# Redesigning a minibinder against a bacterial nucleotidyltransferase domain

The target was a bacterial nucleotidyltransferase domain-containing protein.

Target sequence: MRKGYDYSINAKARETITMRYKRITEAVNRRFWNYVNDAAHSLYVGSYGRGAAINTSDIDILMLLPDAARKRFDAYAQNGQSAILQVVKDSIRETYATSNIRADGQVVKIIFTDGTKFEVVPSFKNRWPARDFTYPDANMGGRWLSTNLKAERCNGF

Starting binder: QKPVELSFEQAREIAKMAKEEAKRKGVDLSWINLDSPIHMLIAVFWYVSNGGKLSPELKKKLSKFLQ

Computed backbone of the complex, before any changes:
């Protein structure tokens, strides 16, 4: 058995992954920040299935969205959290129409035609000095989750 | 502007530090699963946002994302 499972990928695959990351970032930035940028507001990690059996993704992206979007979707009567995840999904689908894209729970998951799996979690930077992040959760009728649980807002409809 | 990428090991290591620092501050990050890259990224941003200690290289890289 090879020591330390080989997570290396060839240069062509790395180029494809980088292009997909940039196009996803650009699609979301265009939709939510109203300008074209393929790098701003996103951070990613290449997991390539590493971790325990529960991790099936290859690339995982945290995407910051503007606070105005949080406020708009927070005003929804029901599950604005699911609604914003659907908008993120739709923005990516405009670029990748043939890929399997699903919005569920806290993430938008993309399975590209070659089987590569990306996950995107949209998040909102809370105001300084709270020093926490807010992100949507479509479960339980919809709620906003925070890294500071005392600030968490629950939409229990 | 340049994409901000963490290696899997960098993200996991920072997330571990975040969980320990959260304990000291009375913040509940016990739900963060270190086998979940998304959870790890959430923990990373909490850590950096709350003044967590990082190498100068990582601090510079991650501060650009938070600006």
């Amino acid at each position: 058995m090879r020591k330390g499972y080989d997570y290396s990928i060839n240069a062509k695959a790395r180029e494809t992954i980088t292009m997909r990351y940039k196009r996803i970032t650009e699609a979301v930035n265009r939709r939510f920040w109203n300008y074209v940028n393929d790098a701003a507001h996103s951070l990613y990690v290449g997991s390539y299935g590493r971790g325990a059996a529960i991790n099936t993704s290859d690339i995982d992206i945290l995407m910051l969205l503007p606070d105005a979007a949080r406020k708009r979707f927070d005003a929804y009567a029901q599950n604005g959290q699911s609604a914003i995840l659907q908008v993120v999904k739709d923005s990516i689908r405009e670029t990748y129409a043939t890929s399997n894209i699903r919005a569920d729970g806290q993430v938008v998951k993309i399975i590209f035609t070659d089987g590569t799996k990306f996950e995107v979690v949209p998040s909102f930077k809370n105001r300084w000095p709270a020093r926490d992040f807010t992100y949507p959760d479509a479960n339980m009728g919809g709620r906003w989750l925070s890294t500071n649980l005392k600030a968490e807002r629950c939409n229990g409809f | 502007q340049k994409p901000v990428e963490l290696s899997f090991e960098q993200a996991r290591e920072i997330a571990k530090m975040a969980k320990e620092e959260a304990k000291r501050k009375g913040v509940d990050l016990s739900w963060i699963n270190l086998d979940s890259p998304i959870h790890m990224l959430i923990a990373v941003f909490w850590y950096v946002s709350n003044g967590g200690k990082l190498s100068p290289e990582l601090k510079k890289k991650l501060s650009k994302f938070l600006q």

Every structure and binding effect described here was predicted by computer, not measured.

Mutant 1. A43G removed the methyl group from Ala43, a residue in the binder's second helix with no steady target contact. The mutant came out behind in the prediction, so the starting design remained the parent. Gly43 made no steady contact either, but flexible glycine may have weakened the helix.

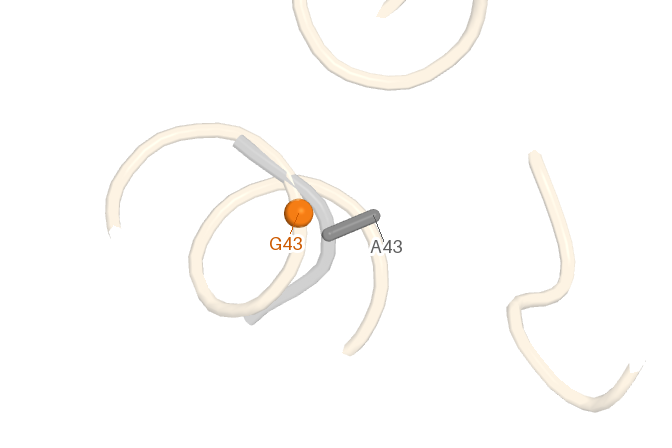
A43G, with no target residue near enough to draw; close-ups show the old side chain in gray, the new one in orange and any target residues in blue. Each close-up shows one of several predicted models, with close polar atoms joined by dashes; some don't hold up in repeat predictions, and the text doesn't count them.

Mutant 2. L41V shortened a second-helix leucine that nestled among the target's Leu43, Val45, Asp60, Ile61 and Leu62. It underperformed badly in silico, and no reliable bound arrangement emerged. Valine probably could not reach far enough into this mostly hydrophobic patch.

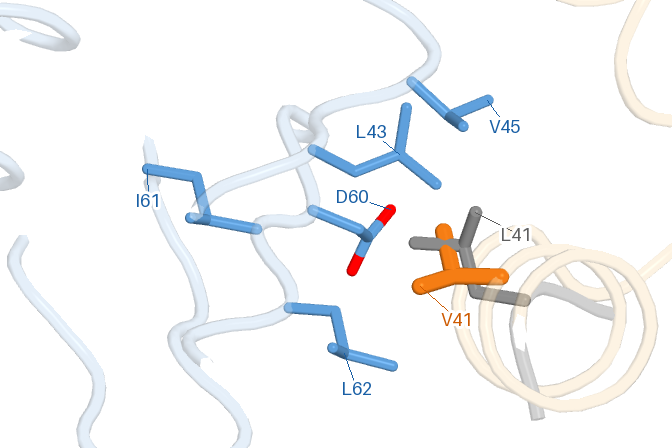
L41V beside the target's Leu43, Val45, Asp60, Ile61 and Leu62.

Mutant 3. L6A, D35E, S49V and N50D came together. Leu6, on the binder's strand, lay against target Leu43 and formed a backbone hydrogen bond with target Tyr44, while loop residue Asp35 had no steady partner. In the second helix, Ser49 and Asn50 touched target Arg131, with Asn50 also hydrogen-bonding to its backbone. The mutant fell far behind in the prediction. It could not be placed on the target with confidence, and no single replacement can be blamed.

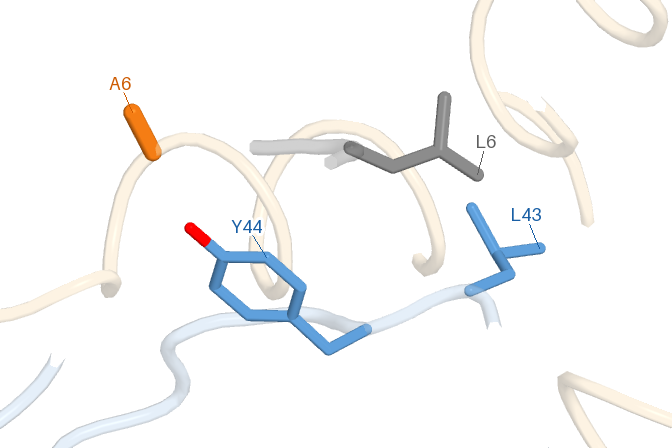
L6A overlaid on the parent's pose, with target Leu43 and Tyr44.

Mutant 4. E5D shortened a strand glutamate that both rested against and hydrogen-bonded to target Tyr44. In silico, it underperformed by a wide margin. Asp5 still touched the tyrosine but lost the hydrogen bond, suggesting that the same charge was of little use without glutamate's reach.

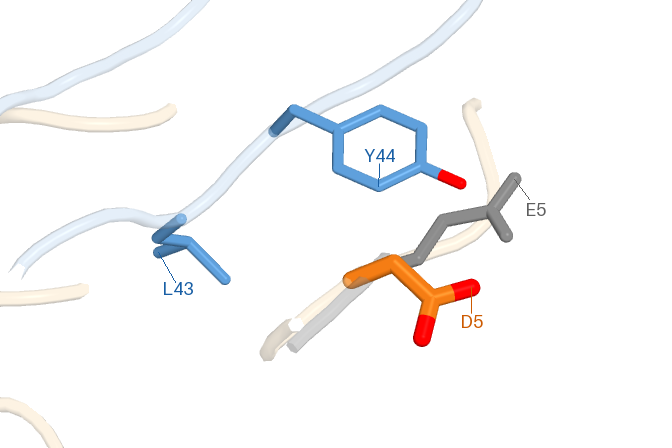
E5D with target Leu43 and Tyr44.

Mutant 5. S49D put a negative charge where the binder's serine had touched target Arg131. This came out far behind in the prediction. Asp49 formed a salt bridge with the arginine, and binder Leu29 reached target Leu149. However, binder Leu6 lost target Leu43, and binder Leu41 lost target Asp60 and Ile61. The new ion pair may have drawn the binder away from more valuable packing.

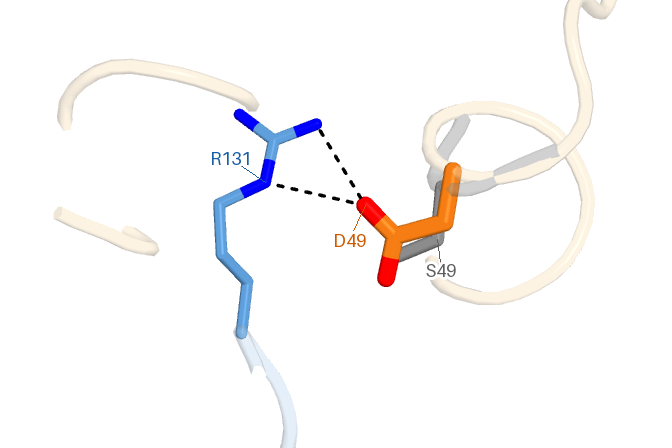
S49D and target Arg131, with the parent overlaid on the mutant's pose.

Mutant 6. L6E introduced an acid in place of the strand leucine that met target Leu43 and paired with the backbone of target Tyr44. The mutant heavily underperformed in silico, yielding no trustworthy complex. A charged group was probably a poor neighbor for the target's nonpolar Leu43.

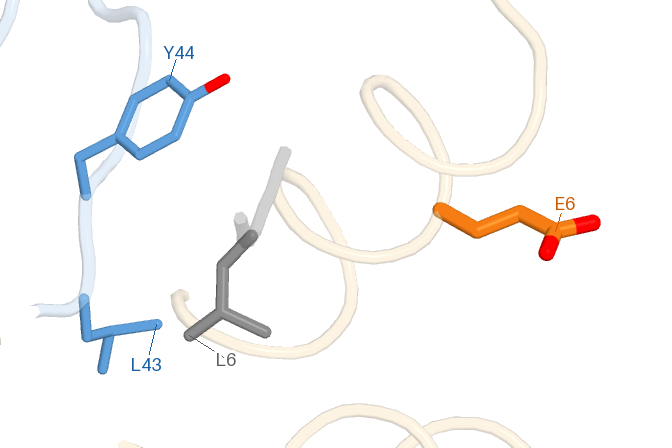
L6E overlaid on the parent's pose, near target Leu43 and Tyr44.

Mutant 7. K2E reversed the charge of a residue in the binder's N-terminal loop that only grazed target Ala39. It came out ahead in the prediction and became the parent. Glu2 made the same faint contact, so contacts do not explain the gain. Longer-range attraction to target Lys22 is one possibility.

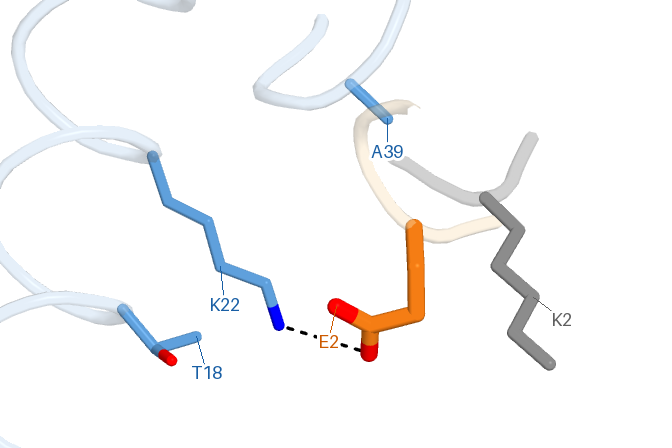
K2E with target Thr18, Lys22 and Ala39.

Mutant 8. D35V replaced a loop aspartate that, in the new parent, brushed target Ile54 and Asn55. The prediction put it far behind. Val35 found no steady partner. Binder Leu6 gained a backbone hydrogen bond to target Gly46, and binder Pro37 traded target Asn55 for Val45, but the salt bridge from binder Glu9 to target Arg50 disappeared. Aspartate often caps the start of a helix, so removing it may have unsettled the second helix.

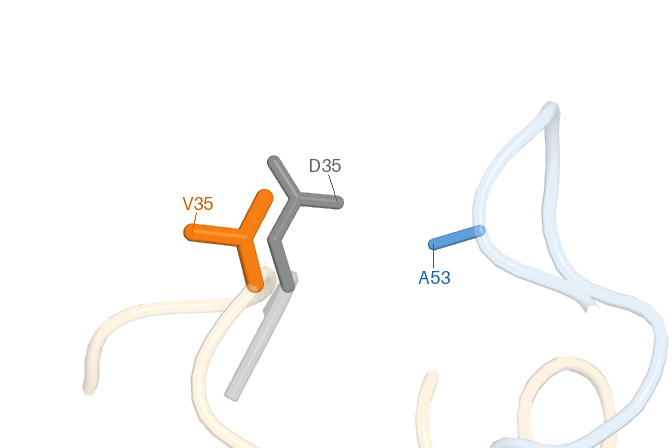
D35V near target Ala53.

Mutant 9. F65Y added a hydroxyl to a third-helix ring seated against target His41, Ser42, Leu43 and Leu64. It underperformed in silico. Tyr65 hydrogen-bonded to the backbone of target Ser42 but gave up the ring's packing, while binder Phe45 lost target Lys125 and gained Leu43. The polar bond apparently did not repay the lost fit.

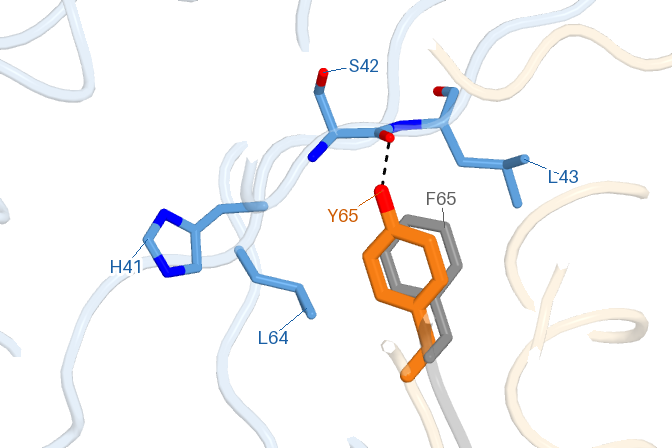
F65Y among target His41, Ser42, Leu43 and Leu64.

Mutant 10. F45A removed a second-helix ring that touched target Leu62, Leu64 and Lys125. The mutant outperformed the parent in silico, and F45A was carried forward with K2E. Binder Ala45, Ser49 and Leu66 now all met target Phe133, and binder Leu29 reached target Thr147. Losing the bulky ring probably let the surrounding surfaces settle closer together.

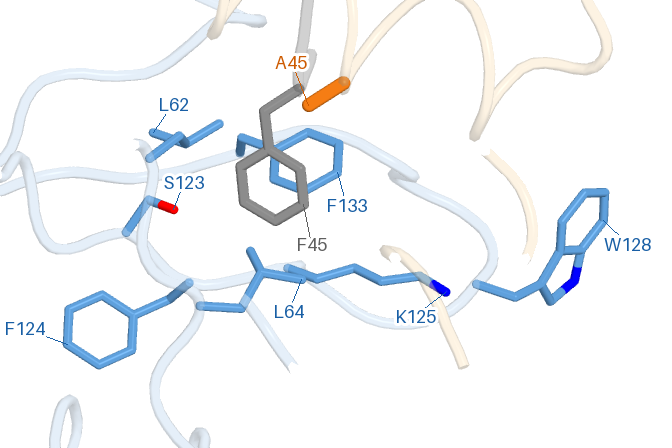
F45A with target residues including Leu62, Leu64, Lys125 and Phe133.

Mutant 11. V4T, L6F, L41E and A45R altered both the strand and the second helix. Binder Val4 and Leu6 had touched target Leu43 and paired with the Tyr44 backbone. Binder Leu41 had filled the patch around target Leu43, Asp60 and Leu62, and Ala45 had met target Phe133. The combination finished far behind in the prediction, with no dependable placement. Burying new charges, especially glutamate beside target Asp60, is a plausible cause, though the replacements were not tested separately.

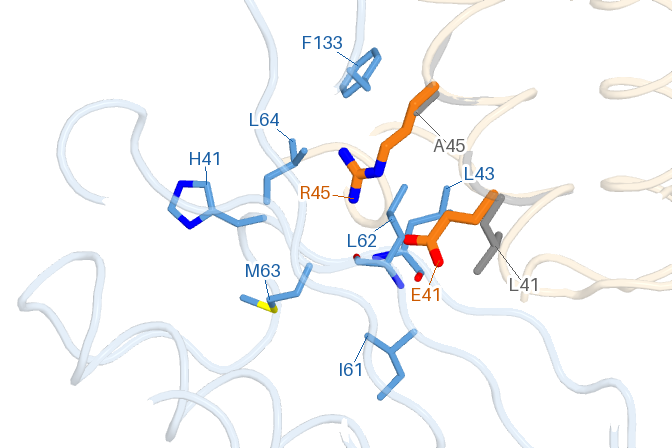
L41E and A45R overlaid on the parent's pose, with target residues including Leu43, Ile61, Leu62 and Phe133.

Mutant 12. Q10E added a charge at a first-helix position with no steady target contact. It came out behind in the prediction. Glu10 likewise had no partner. Elsewhere, binder Ile38 gained target Val107, while binder Gln1 and Leu62 lost target Ala39 and Leu43, respectively. These scattered shifts offer no clear explanation.

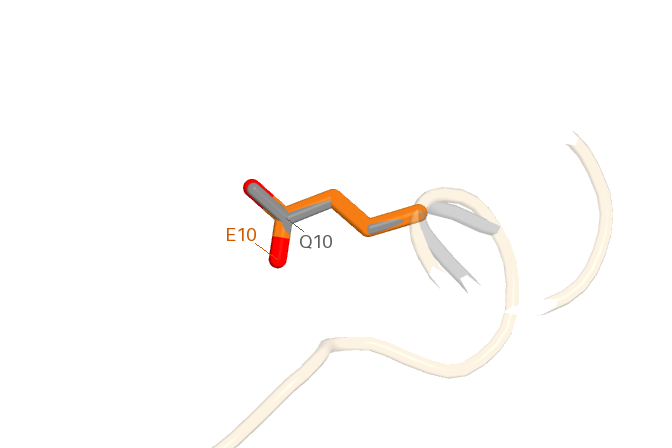
Q10E, with no target residue close enough to draw.

Mutant 13. P37F placed a large ring early in the second helix, where proline had touched target Ser47, Asn55 and Asp60. It underperformed sharply in silico. Phe37 met target Val45, Ser47 and Asp60, but binder Ile38 lost target Asp60 and binder Leu41 lost target Tyr44. Compact proline may have seated this end of the helix better.

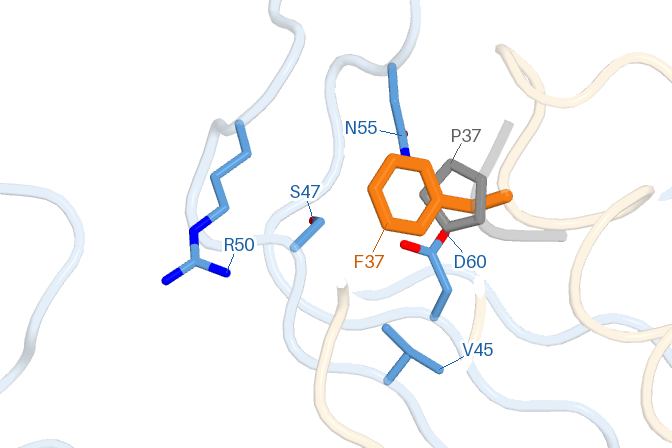
P37F with target Val45, Ser47, Arg50, Asn55 and Asp60.

Mutant 14. P3I, P37K, A43G and W46F were combined. Loop residue Pro3 had rested on target Tyr21 and Lys22. In the second helix, Pro37 had touched target Ser47, Asn55 and Asp60, Trp46 had touched target Thr147, and Ala43 had no steady partner. The mutant landed far behind in the prediction. Yet Ile3 added target Tyr44, Phe46 kept Thr147, and Lys37 formed a salt bridge with target Asp60 and hydrogen bonds to Ser47 and the Asp58 backbone. Although binder Leu41 lost target Tyr44, the contacts hardly explain the drop. Losing Pro37 and adding Gly43 are both suspects, given the single mutants at those positions.

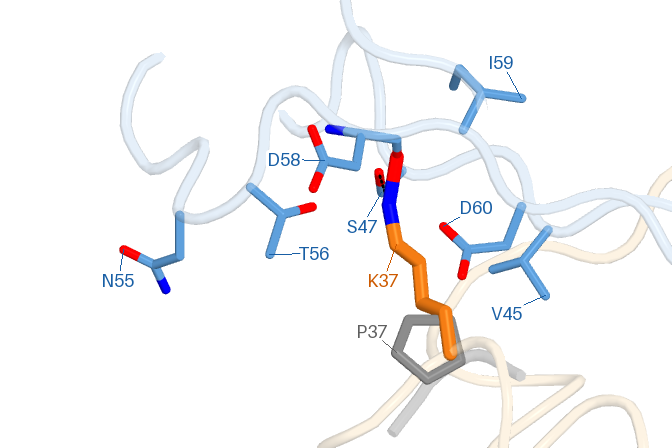
P37K with target residues including Val45, Ser47, Asp58 and Asp60.

Mutant 15. F8M swapped a first-helix ring lying on target Ser47 and Arg50 for a flexible chain. It came out about level in the prediction and was not kept. Met8 touched target Val45 and Ser47, while binder Pro37 lost target Asn55 and binder Leu41 lost target Asp60. An aromatic ring did not seem essential here.

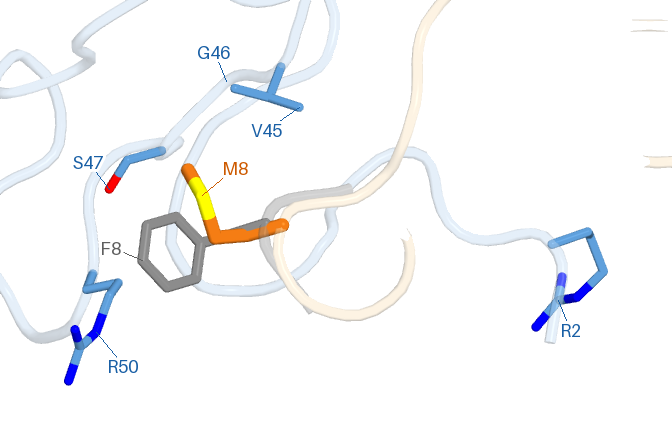
F8M with target residues including Val45, Ser47 and Arg50.

Mutant 16. A11V enlarged a first-helix alanine that only just reached target Val45. The mutant roughly tied in silico, leaving the parent unchanged. Val11 made fuller contact with that valine, and binder Asp35 gained packing and a backbone hydrogen bond with target Ala52, but binder Leu41 lost target Tyr44. The gains and the loss may have canceled out.

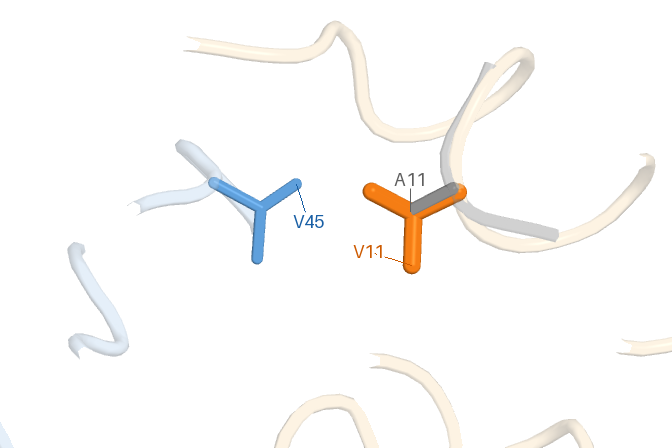
A11V beside target Val45.

Mutant 17. V4I, I38T, M40R and A43G came together. Strand residue Val4 had touched target Leu43 and paired with the Tyr44 backbone. In the second helix, Ile38 had lain against target Asp60 and Val121, while Met40 and Ala43 had no steady partners. The mutant outperformed the parent in silico, and all four replacements were kept. Ile4 preserved valine's contacts, Thr38 met target Val121 and Tyr135, Arg40 formed a salt bridge with target Asp60, and Gly43 remained unengaged. Binder Leu6 gained a backbone hydrogen bond to target Gly46, and binder Asp28 and Leu41 reached target Leu149 and Val121, respectively. In exchange, Leu6 and Leu41 lost target Leu43, and Pro37 lost target Asn55. The salt bridge is an appealing explanation, but no replacement can take the credit, and A43G had underperformed on its own.

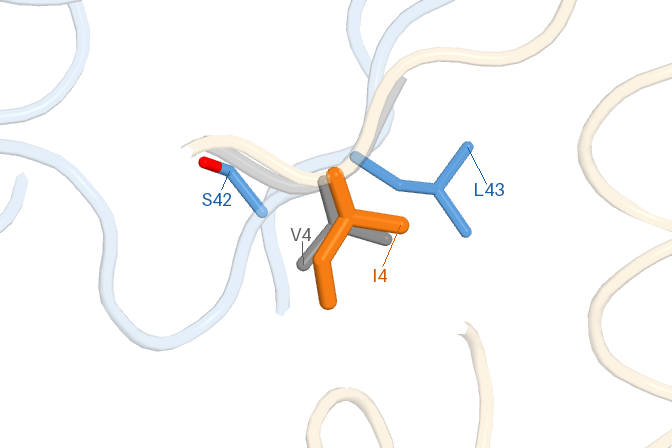
V4I with target Ser42 and Leu43.

Mutant 17 was the best design overall, carrying K2E, V4I, I38T, M40R, A43G and F45A. It came out far ahead of the starting binder in the prediction, with a confidently modelled interface.

Final binder: QEPIELSFEQAREIAKMAKEEAKRKGVDLSWINLDSPTHRLIGVAWYVSNGGKLSPELKKKLSKFLQ

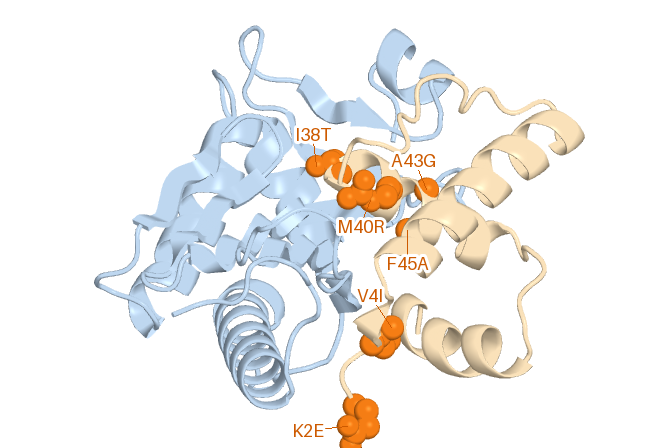
The final complex, with the target in pale blue, the binder in pale orange and side chains that differ from the start as orange spheres.

The predictions favor a binder whose short strand pairs with the target's backbone at Tyr44 and Gly46. That strand did best with aliphatic side chains at positions 4 and 6, and a glutamate at 5 long enough to hydrogen-bond to target Tyr44. They also favor leucine at binder position 41, against target Ile61 and Leu62, and phenylalanine at 65, against target Leu43 and Leu64.

Around those anchors, the preferred binder residues were compact: proline at 37, alanine at 45 facing target Phe133, and serine at 49 beside target Arg131. Glutamate at 2 and aspartate at 35 were favored despite little direct contact. Arginine at 40, paired with target Asp60, has support only as part of a combination, while positions 8 and 11 tolerated the nonpolar alternatives tried.

The predictions argue against putting charge into the hydrophobic contacts, shortening binder Glu5 or Leu41, and placing bulk at 37 or 45. They also argue against gaining a hydrogen bond or salt bridge at the expense of packing that is not made up elsewhere.